# Fitting a nanobody to a strand and helix of an actin-binding protein

How does a binder hold a surface that mixes exposed backbone, small hydrophobic patches and charged side chains? Every polar group it covers gives up water and needs a suitable partner in return. That is the problem posed by this cofilin/tropomyosin-type actin-binding protein from Trichomonas vaginalis, of which the sequence may be a single domain.

Target: MSDCSDPAIREAYEEVRKDDIDTNWLLITYAEGSDKVWTLVGKGNGGLDELKEHLNENFRGFGYLRCTTGDELSVRSKFVFITFCGDKVRLIHRTKLTVHKADVIRVIEQISISVDVSHVNDLTMEDINARLNKAGGAHYTN

Starting nanobody: QVQLQESGGGLVQPGGSLRLSCAASGTTSGFRSAGWYRQAPGKERELVASIYSTGSAYYAESVEGRFTISRDNVKNTLYLQMNSLKPEDTAMYYCRDYTTSSWGQGTQVTVSS

Structure prediction before any mutation:
């Protein structure tokens, strides 16, 4: 069980969730000296590329990203929950991250898809868009 | 609202040193996760260094070993110590508070003989 009650996390979540707020990503990790308390790493409006500036092989945590899918006639906001656990993170800490995800999604509730990655280079908009299309169909004509 | 102001830039010879400061004012309680970016003319803004609430730091490869990011939360100030400066370090330097997503207005660093 982990503690995701920091108001900064919920406030950032509400910013990302809203379509009319520029903030389109947030990132959280464990607070210093803890493997049970979540803290906000940051938020911004520069999309996935900006979020990725904070990831590395020793990082473990969760990201939340607003992006759009569809074509020029049907644009929708989609929300991607990102589990990132770098490949130098020890197995016991990786297992804790998986268990603690449930505490985080009680705060970060609006999720279209979830992706799990261990390498920064595997986290791409191409892969995210492909997953979003598969989950909701190739085109939304309705 | 948080306001960030950089200072400490200037003209310096290659091999010299500068210390940049970023003062936070407004409703902030200091810096938790924050960083320095730079933008040279005609180039995109790039990340130089970050410091996180965990105490860990990140440095771009081009500055590792030469630059040190730090903070003093009693003074609500973020620092970038820049040593062994090269002409390639010439840029406008910006601080950013990641927790509020706030940017400073920039301070110019020029490394030239």
């Amino acid at each position: 069980m982990s503690d995701c009650s920091d108001p900064a996390i919920r406030e950032a979540y509400e910013e990302v969730r809203k379509d009319d707020i520029d903030t389109n990503w947030l990132l959280i990790t464990y607070a210093e000296g803890s493997d049970k308390v979540w803290t906000l790493v940051g938020k911004g409006n520069g999309g996935l590329d900006e979020l990725k500036e904070h990831l590395n092989e020793n990082f473990r945590g969760f990201g939340y990203l607003r992006c759009t899918t569809g074509d020029e006639l049907s644009v929708r906001s989609k929300f991607v929950f990102i589990t990132f656990c770098g490949d130098k993170v020890r197995l016991i800490h990786r297992t804790k991250l998986t268990v603690h995800k449930a505490d985080v999604i009680r705060v970060i509730e609006q999720i279209s898809i979830s992706v799990d990655v261990s390498h920064v280079n595997d986290l791409t908009m191409e892969d995210i868009n492909a997953r979003l299309n598969k989950a909701g169909g190739a085109h939304y004509t309705n | 609202q948080v306001q960030l102001q950089e200072s400490g830039g200037g003209l310096v010879q290659p091999g010299g040193s500068l210390r940049l400061s970023c003062a936070a004012s407004g409703t902030t309680s200091g810096f938790r996760s924050a960083g320095w970016y730079r933008q040279a003319p005609g180039k995109e803004r790039e990340l130089v260094a970050s410091i996180y609430s965990t105490g860990s730091a990140y440095y771009a490869e081009s500055v590792e070993g030469r630059f040190t990011i730090s903070r003093d939360n009693v003074k609500n100030t973020l620092y970038l110590q820049m040593n062994s400066l090269k002409p390639e370090d010439t840029a406008m330097y910006y601080c950013r508070d990641y927790t509020t997503s706030s940017w400073g207005q920039g301070t110019q660093v020029t490394v030239s003989s």

All structures and binding effects here are computed, not measured, and may be mistaken. Numbering runs sequentially along each chain, without an antibody scheme.

The site includes the target's strand from Thr39 to Gly44 and a helix bearing Glu50, Glu53 and His54. Edits are always to the nanobody, and each candidate is compared with the parent sequence, the best design up to that point.

## The loops facing the strand

Would swapping the parent sequence for a candidate with Ser33 to Trp, Arg96 to Lys and Tyr98 to His improve predicted binding?

Result: No, it is a large setback, with no reliable pose. In the parent, Arg96 forms a salt bridge with target Glu50 and hydrogen-bonds to the backbone of target Lys43, while Tyr98 rests against target His54. Lysine may not serve both of arginine's partners, and tryptophan may crowd the strand, but the effects cannot be separated.

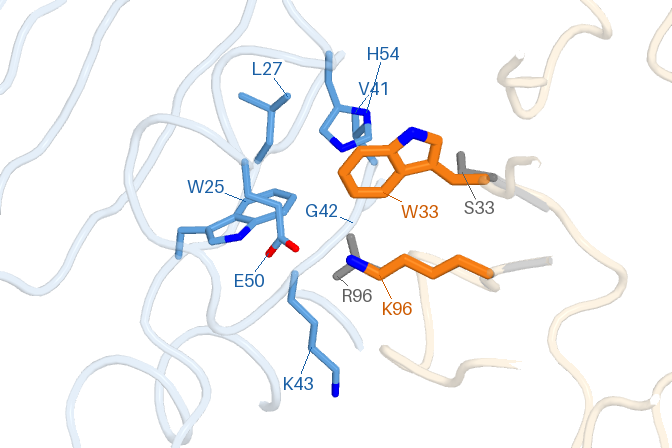
Ser33 to Trp and Arg96 to Lys, overlaid on the parent's pose near target Val41, Lys43 and Glu50, with old side chains gray, new ones orange and target residues blue. The close-ups each come from a single predicted structure, whose polar contacts are dashed; the description keeps to bonds found in a majority of the models.

Is a candidate with Tyr52 to Thr, Ser53 to Tyr, Thr99 to Val and Thr100 to Glu predicted to bind more or less avidly?

Result: Much less avidly, and its placement is uncertain. Tyr52 in CDR2 lies against target Val41 and hydrogen-bonds to target His54, a span threonine probably cannot cover. The other three original residues only graze the target.

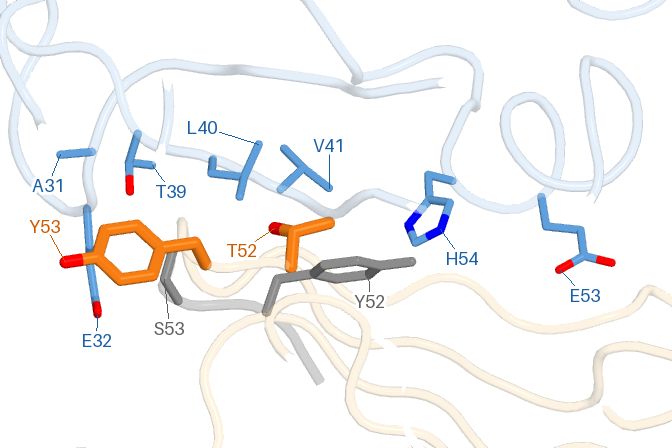
Ser53 to Tyr and Tyr52 to Thr, with target Glu32, Val41 and His54.

Is predicted binding better after Thr54 to Ser, Gly55 to Ala and Ser101 to Ala?

Result: No, it is about unchanged, and the parent sequence stays. Position 54 still brushes target Glu32, and position 55 makes no lasting contact. Ala101 keeps the packing against target Lys43 but loses serine's hydrogen bond to that residue's backbone, so the bond appears dispensable.

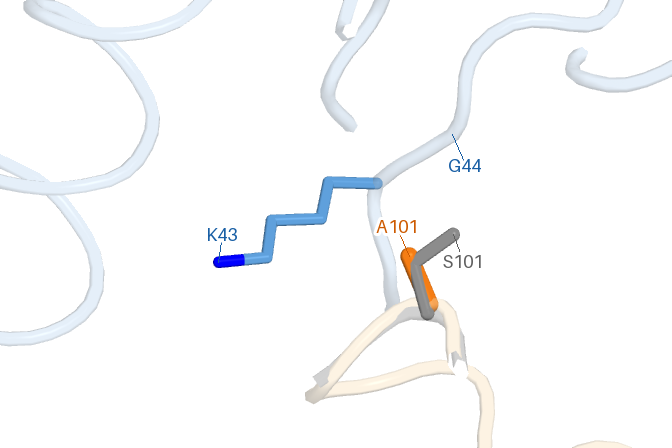
Ser101 to Ala, with target Lys43 and Gly44.

Is predicted binding lost with Ser33 to Tyr, Arg96 to Asn and Thr99 to Leu?

Result: Yes, it declines sharply, leaving no dependable pose. Asparagine is short and neutral, so it cannot reproduce the salt bridge from Arg96 to target Glu50. Tyrosine may also be too bulky where Ser33 skims target Leu40 and Val41.

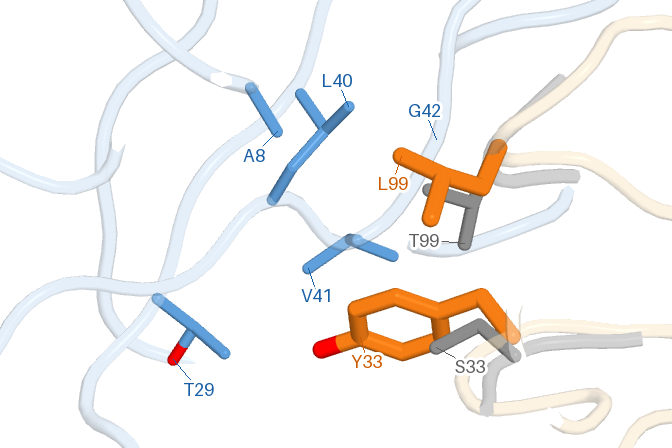
Ser33 to Tyr and Thr99 to Leu, overlaid on the parent's pose near target Leu40 and Val41.

Is it true that Gly30 to Ala, Ser53 to Val, Thr54 to Gly and Thr99 to Arg would impair recognition?

Result: Not true; predicted recognition improves greatly, and this candidate becomes the parent sequence. Thr99 in CDR3 hardly meets the strand. Arg99 forms a salt bridge with target Asp6, hydrogen-bonds to target Thr39 and the Leu40 backbone, and packs against Leu40. Its long hydrocarbon stem and charged, hydrogen-donating tip suit this mixed patch.

Val53 now packs against target Glu32, and Ser33 settles onto target Val41. Ala30 has no steady contact, and Gly54 only skims target Glu32. Arg99 is the likeliest contributor, though the four edits arrive together.

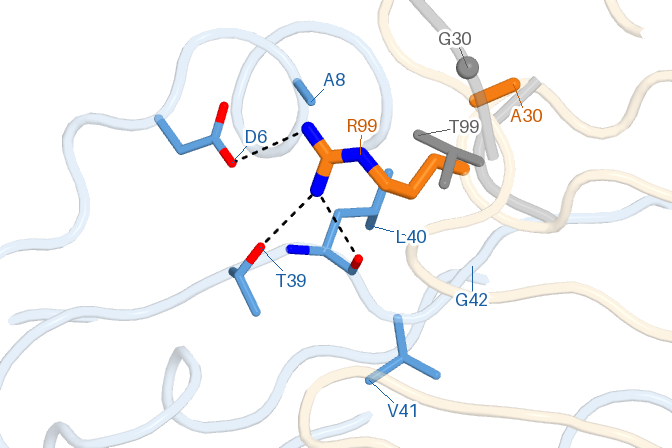
Thr99 to Arg and Gly30 to Ala, with target Asp6, Thr39 and Leu40.

## CDR3 and its neighbours

Would a candidate with Ser33 to Asp, Tyr52 to Trp and Tyr98 to Val improve on the parent sequence?

Result: No, the prediction is a major setback, without a settled pose. Ser33 in this parent hydrogen-bonds to the backbone of target Val41, where a partly buried aspartate could be costly. Both tyrosines that meet target His54 also change, one growing and one shrinking.

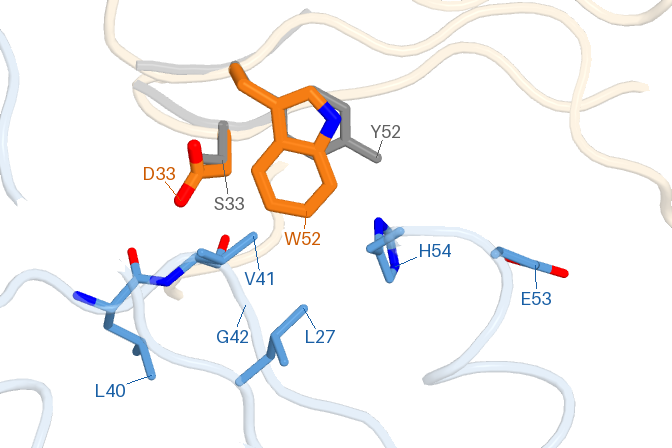
Tyr52 to Trp and Ser33 to Asp, overlaid on the parent's pose near target Val41 and His54.

Should we expect more or less avid binding from Tyr98 to Asp, Arg99 to Val and Ser101 to Ala?

Result: Far less avid, with no convincing pose. Ala101 was tolerated earlier, which points to the other edits. Valine cannot supply the polar bonds of Arg99, and aspartate replaces the ring against target His54 with a negative charge near an acidic helix.

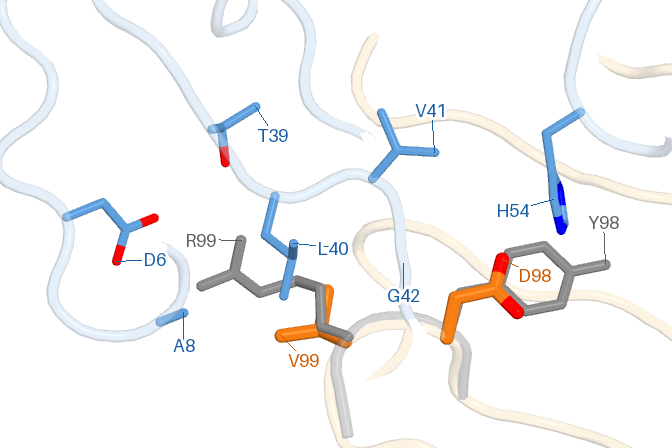
Arg99 to Val and Tyr98 to Asp, overlaid on the parent's pose near target Asp6, Leu40 and His54.

Is modelled binding better after Val53 to Arg, Gly54 to Asn, Tyr98 to Phe and Arg99 to Met?

Result: No, it is much worse, and the pose is unresolved. Phenylalanine keeps a ring at 98, but methionine imitates only arginine's stem, without the charge that pairs with target Asp6. The larger CDR2 residues might also disturb the fit at target Glu32.

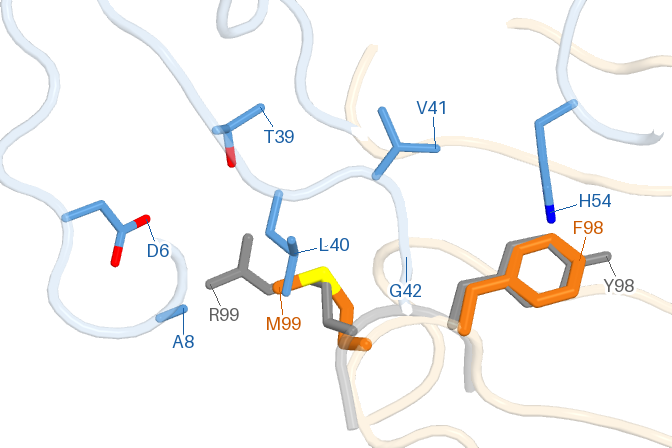
Arg99 to Met and Tyr98 to Phe, with target Asp6, Leu40 and His54.

Is binding expected to be lost with Tyr98 to Arg, Arg99 to Lys and Thr100 to Ser?

Result: Yes, it falls steeply, and no clear pose emerges. Lysine keeps the charge at 99 but lacks the broad tip with which arginine can engage target Asp6, Thr39 and Leu40 at once. The ring at 98 also disappears, so lysine is not tested alone.

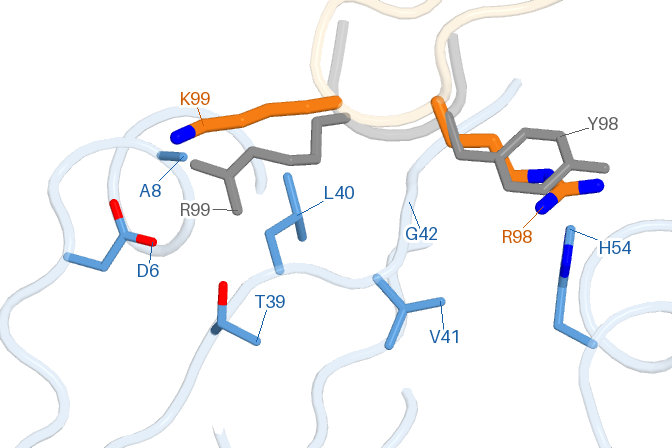
Arg99 to Lys and Tyr98 to Arg, overlaid on the parent's pose near target Asp6, Thr39 and His54.

## Between the strand and the helix

Is it true that Tyr52 to Glu, Arg96 to Ser, Tyr98 to Gly and Ser101 to Ile would impair recognition?

Result: True; predicted recognition suffers badly, with no trustworthy pose. The edits remove both rings beside target His54 and the charge paired with target Glu50. Glycine could still make the backbone hydrogen bond from position 98 to target Lys43, but its flexibility may loosen the loop.

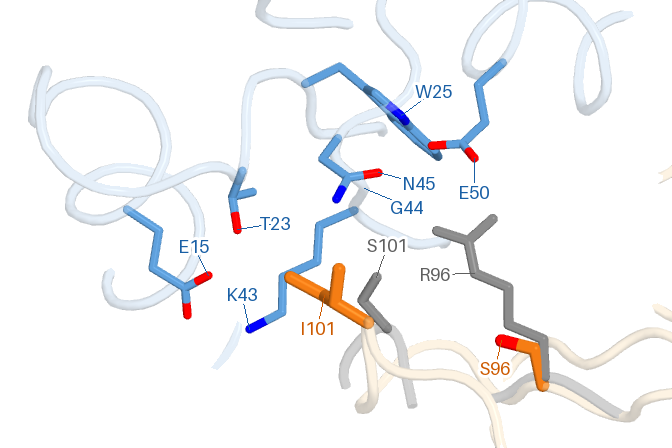
Ser101 to Ile and Arg96 to Ser, overlaid on the parent's pose near target Lys43, Gly44 and Glu50.

Would adopting Tyr52 to Leu, Gly54 to Ser, Ala57 to Thr and Tyr58 to Phe be an improvement?

Result: No, it is a large predicted setback, and the placement is doubtful. Positions 57 and 58 have no steady contact in the parent, and Ser54 was tolerated earlier. Suspicion falls on Leu52, which might cover target Val41 but cannot hydrogen-bond to target His54.

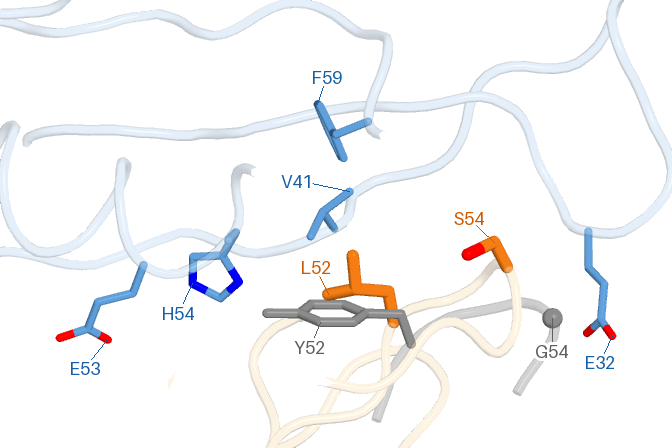
Tyr52 to Leu and Gly54 to Ser, with target Glu32, Val41 and His54.

Does a candidate with Ser33 to Asn, Tyr52 to Gln, Val53 to Ile and Arg99 to Glu bind more or less avidly?

Result: It is predicted to bind far less avidly, with no firm pose. Glutamate at 99 would likely repel target Asp6. Glutamine at 52 can form hydrogen bonds but offers target Val41 no flat ring.

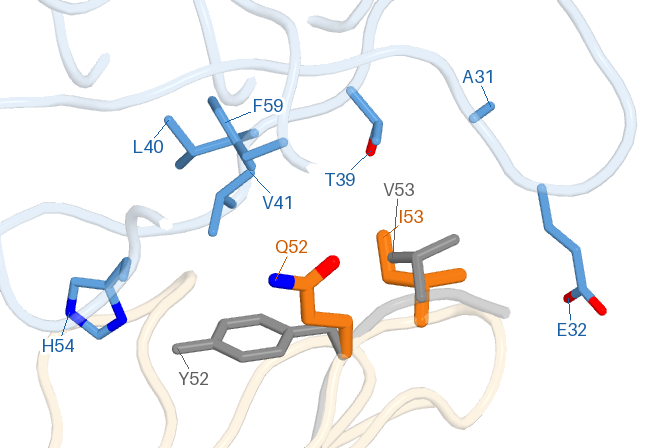
Tyr52 to Gln and Val53 to Ile, overlaid on the parent's pose near target Glu32, Val41 and His54.

Is predicted binding better after Ser33 to Thr, Tyr98 to Phe, Arg99 to Ser and Ser101 to Lys?

Result: No, it is far worse, and no reliable pose is found. The first two edits are conservative. Serine at 99, however, is too short to replace arginine's network, and Lys101 brings a positive charge next to target Lys43.

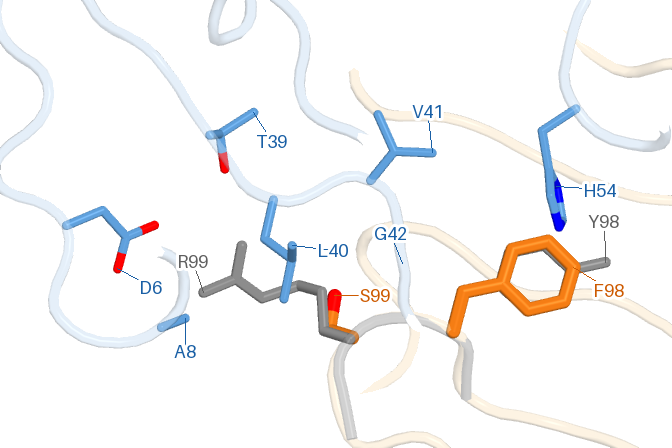
Arg99 to Ser and Tyr98 to Phe, overlaid on the parent's pose near target Asp6, Leu40 and His54.

## Around target Lys43 and His54

Is modelled binding lost with Tyr52 to Ile, Tyr98 to Lys, Thr100 to Ser and Ser101 to Gly?

Result: Yes, it drops heavily, without a definite pose. Both arginines remain, but apparently cannot compensate when the two rings at target His54 go. Gly101 also removes the side chain that touches target Lys43.

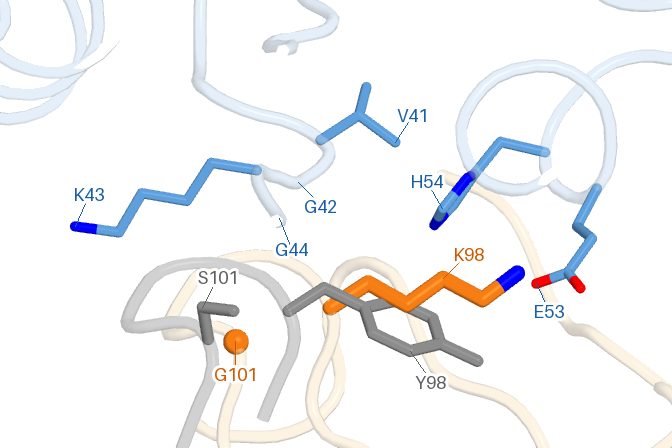
Tyr98 to Lys and Ser101 to Gly, with target Lys43 and His54.

Is it true that Ser33 to Thr, Tyr98 to Phe and Ser101 to Asp would impair recognition?

Result: Not true; predicted recognition improves, and this candidate becomes the parent sequence. Thr33 keeps serine's packing and backbone hydrogen bond at target Val41. Phe98 keeps the backbone bond to target Lys43 and the packing on target His54, so tyrosine's hydroxyl seems unnecessary.

Asp101 gives up serine's hydrogen bond but packs against target Lys43 and Gly44. Its charge may suit the lysine, although no salt bridge is modelled. Tyr58 also gains contact with target Asn56. No edit earns sole credit, but Thr33 and Phe98 also appeared alongside Ser99 and Lys101, which implicates that latter pair in the earlier loss.

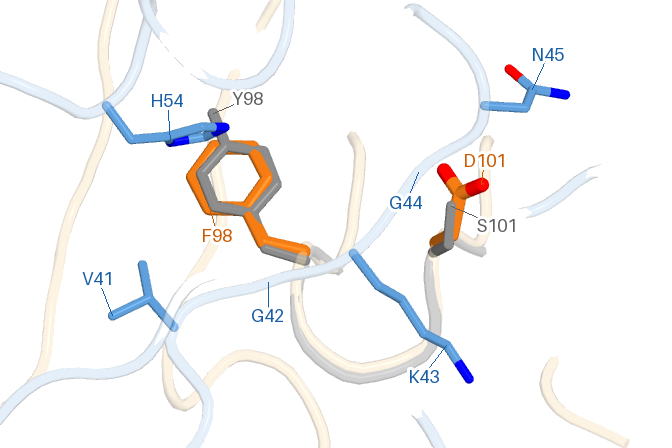
Tyr98 to Phe and Ser101 to Asp, with target Lys43, Gly44 and His54.

Would trading the parent sequence for Tyr52 to Trp, Gly54 to Ala, Arg96 to Asn and Thr100 to His improve predicted binding?

Result: No, it is a severe setback, with an uncertain pose. The salt bridge to target Glu50 again loses its arginine. Tryptophan is aromatic, but its shape and differently placed donor may not match the reach of Tyr52 to target His54.

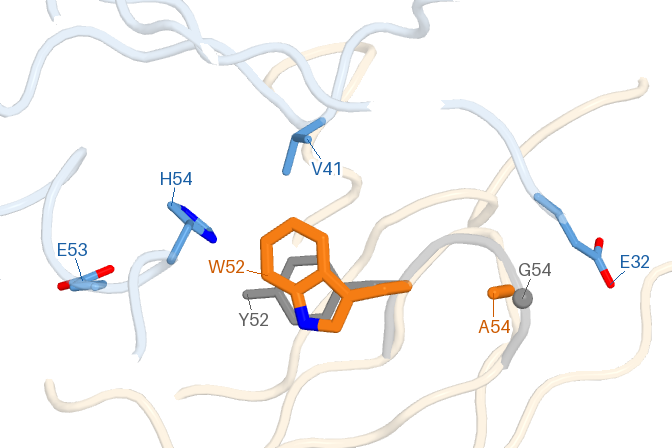
Tyr52 to Trp and Gly54 to Ala, overlaid on the parent's pose near target Glu32, Val41 and His54.

Is more or less avid binding expected with Thr33 to Lys, Tyr52 to Ile, Thr100 to Arg and Asp101 to Tyr?

Result: Much less avid, with no credible pose. Lysine may overfill the place of Thr33 against target Val41, and isoleucine cannot hydrogen-bond to target His54. Beside target Lys43, the loop gains bulk and turns more positive.

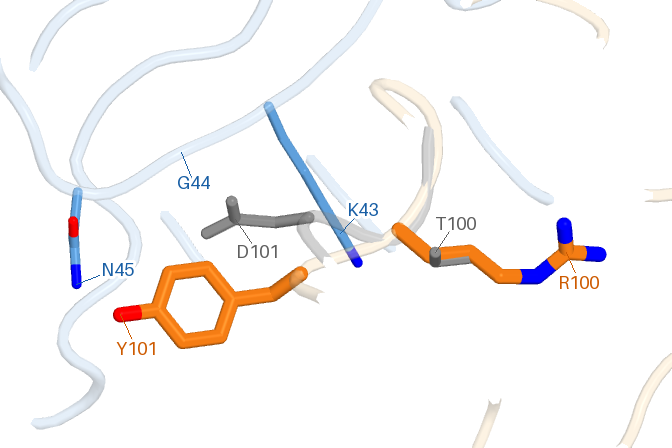
Asp101 to Tyr and Thr100 to Arg, overlaid on the parent's pose near target Lys43 and Gly44.

Is computed binding better after Gly54 to Glu, Tyr58 to Asn, Phe98 to Tyr and Asp101 to Gly?

Result: No, it is much worse, and the pose is again unsettled. Tyr98 served earlier parents, making it an unlikely cause. Glu54 may repel target Glu32, while Asn58 and Gly101 remove side chains that pack on target Asn56 and on Lys43 and Gly44, respectively.

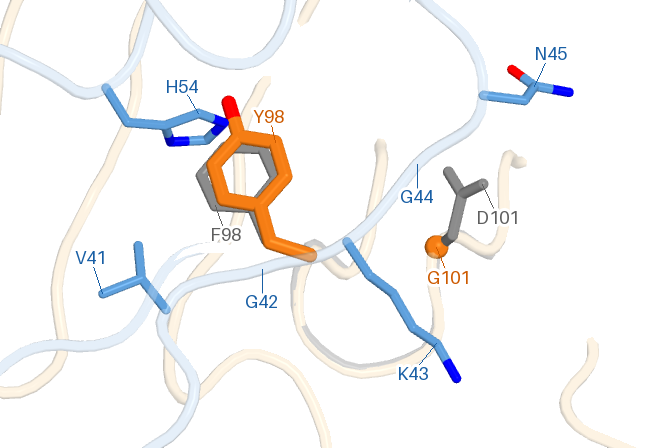
Phe98 to Tyr and Asp101 to Gly, with target Lys43, Gly44 and His54.

## The whole interface

The best design carries Gly30 to Ala, Ser33 to Thr, Ser53 to Val, Thr54 to Gly, Tyr98 to Phe, Thr99 to Arg and Ser101 to Asp. It has a confidently modelled interface and is predicted to bind far better than the start.

Final nanobody: QVQLQESGGGLVQPGGSLRLSCAASGTTSAFRTAGWYRQAPGKERELVASIYVGGSAYYAESVEGRFTISRDNVKNTLYLQMNSLKPEDTAMYYCRDFRTDSWGQGTQVTVSS

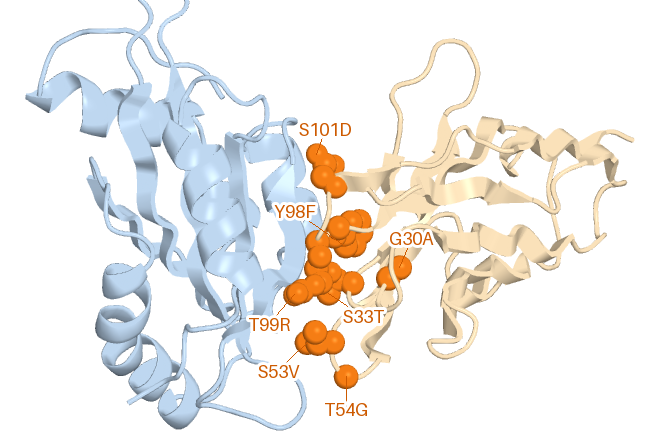
The final complex, with the target pale blue, the binder pale orange and side chains that differ from the start as orange spheres.

The predictions favor two arginines in CDR3: Arg96 for target Glu50 and the Lys43 backbone, and Arg99 for target Asp6, Thr39 and Leu40. They favor Tyr52 spanning target Val41 and His54, and phenylalanine or tyrosine at 98, with its ring on target His54 and its backbone paired with the strand.

Position 33 suits a small hydroxyl side chain, serine or threonine, and position 101 accepts serine, alanine or aspartate. Framework Tyr37 and Leu47, never edited, meet target Glu53, while Tyr58 rests on target Asn56.

The predictions argue against replacing either arginine or Tyr52, removing the ring at 98, adding bulk at 33, or placing like charges together. Since every candidate combines several edits, these preferences remain inferences.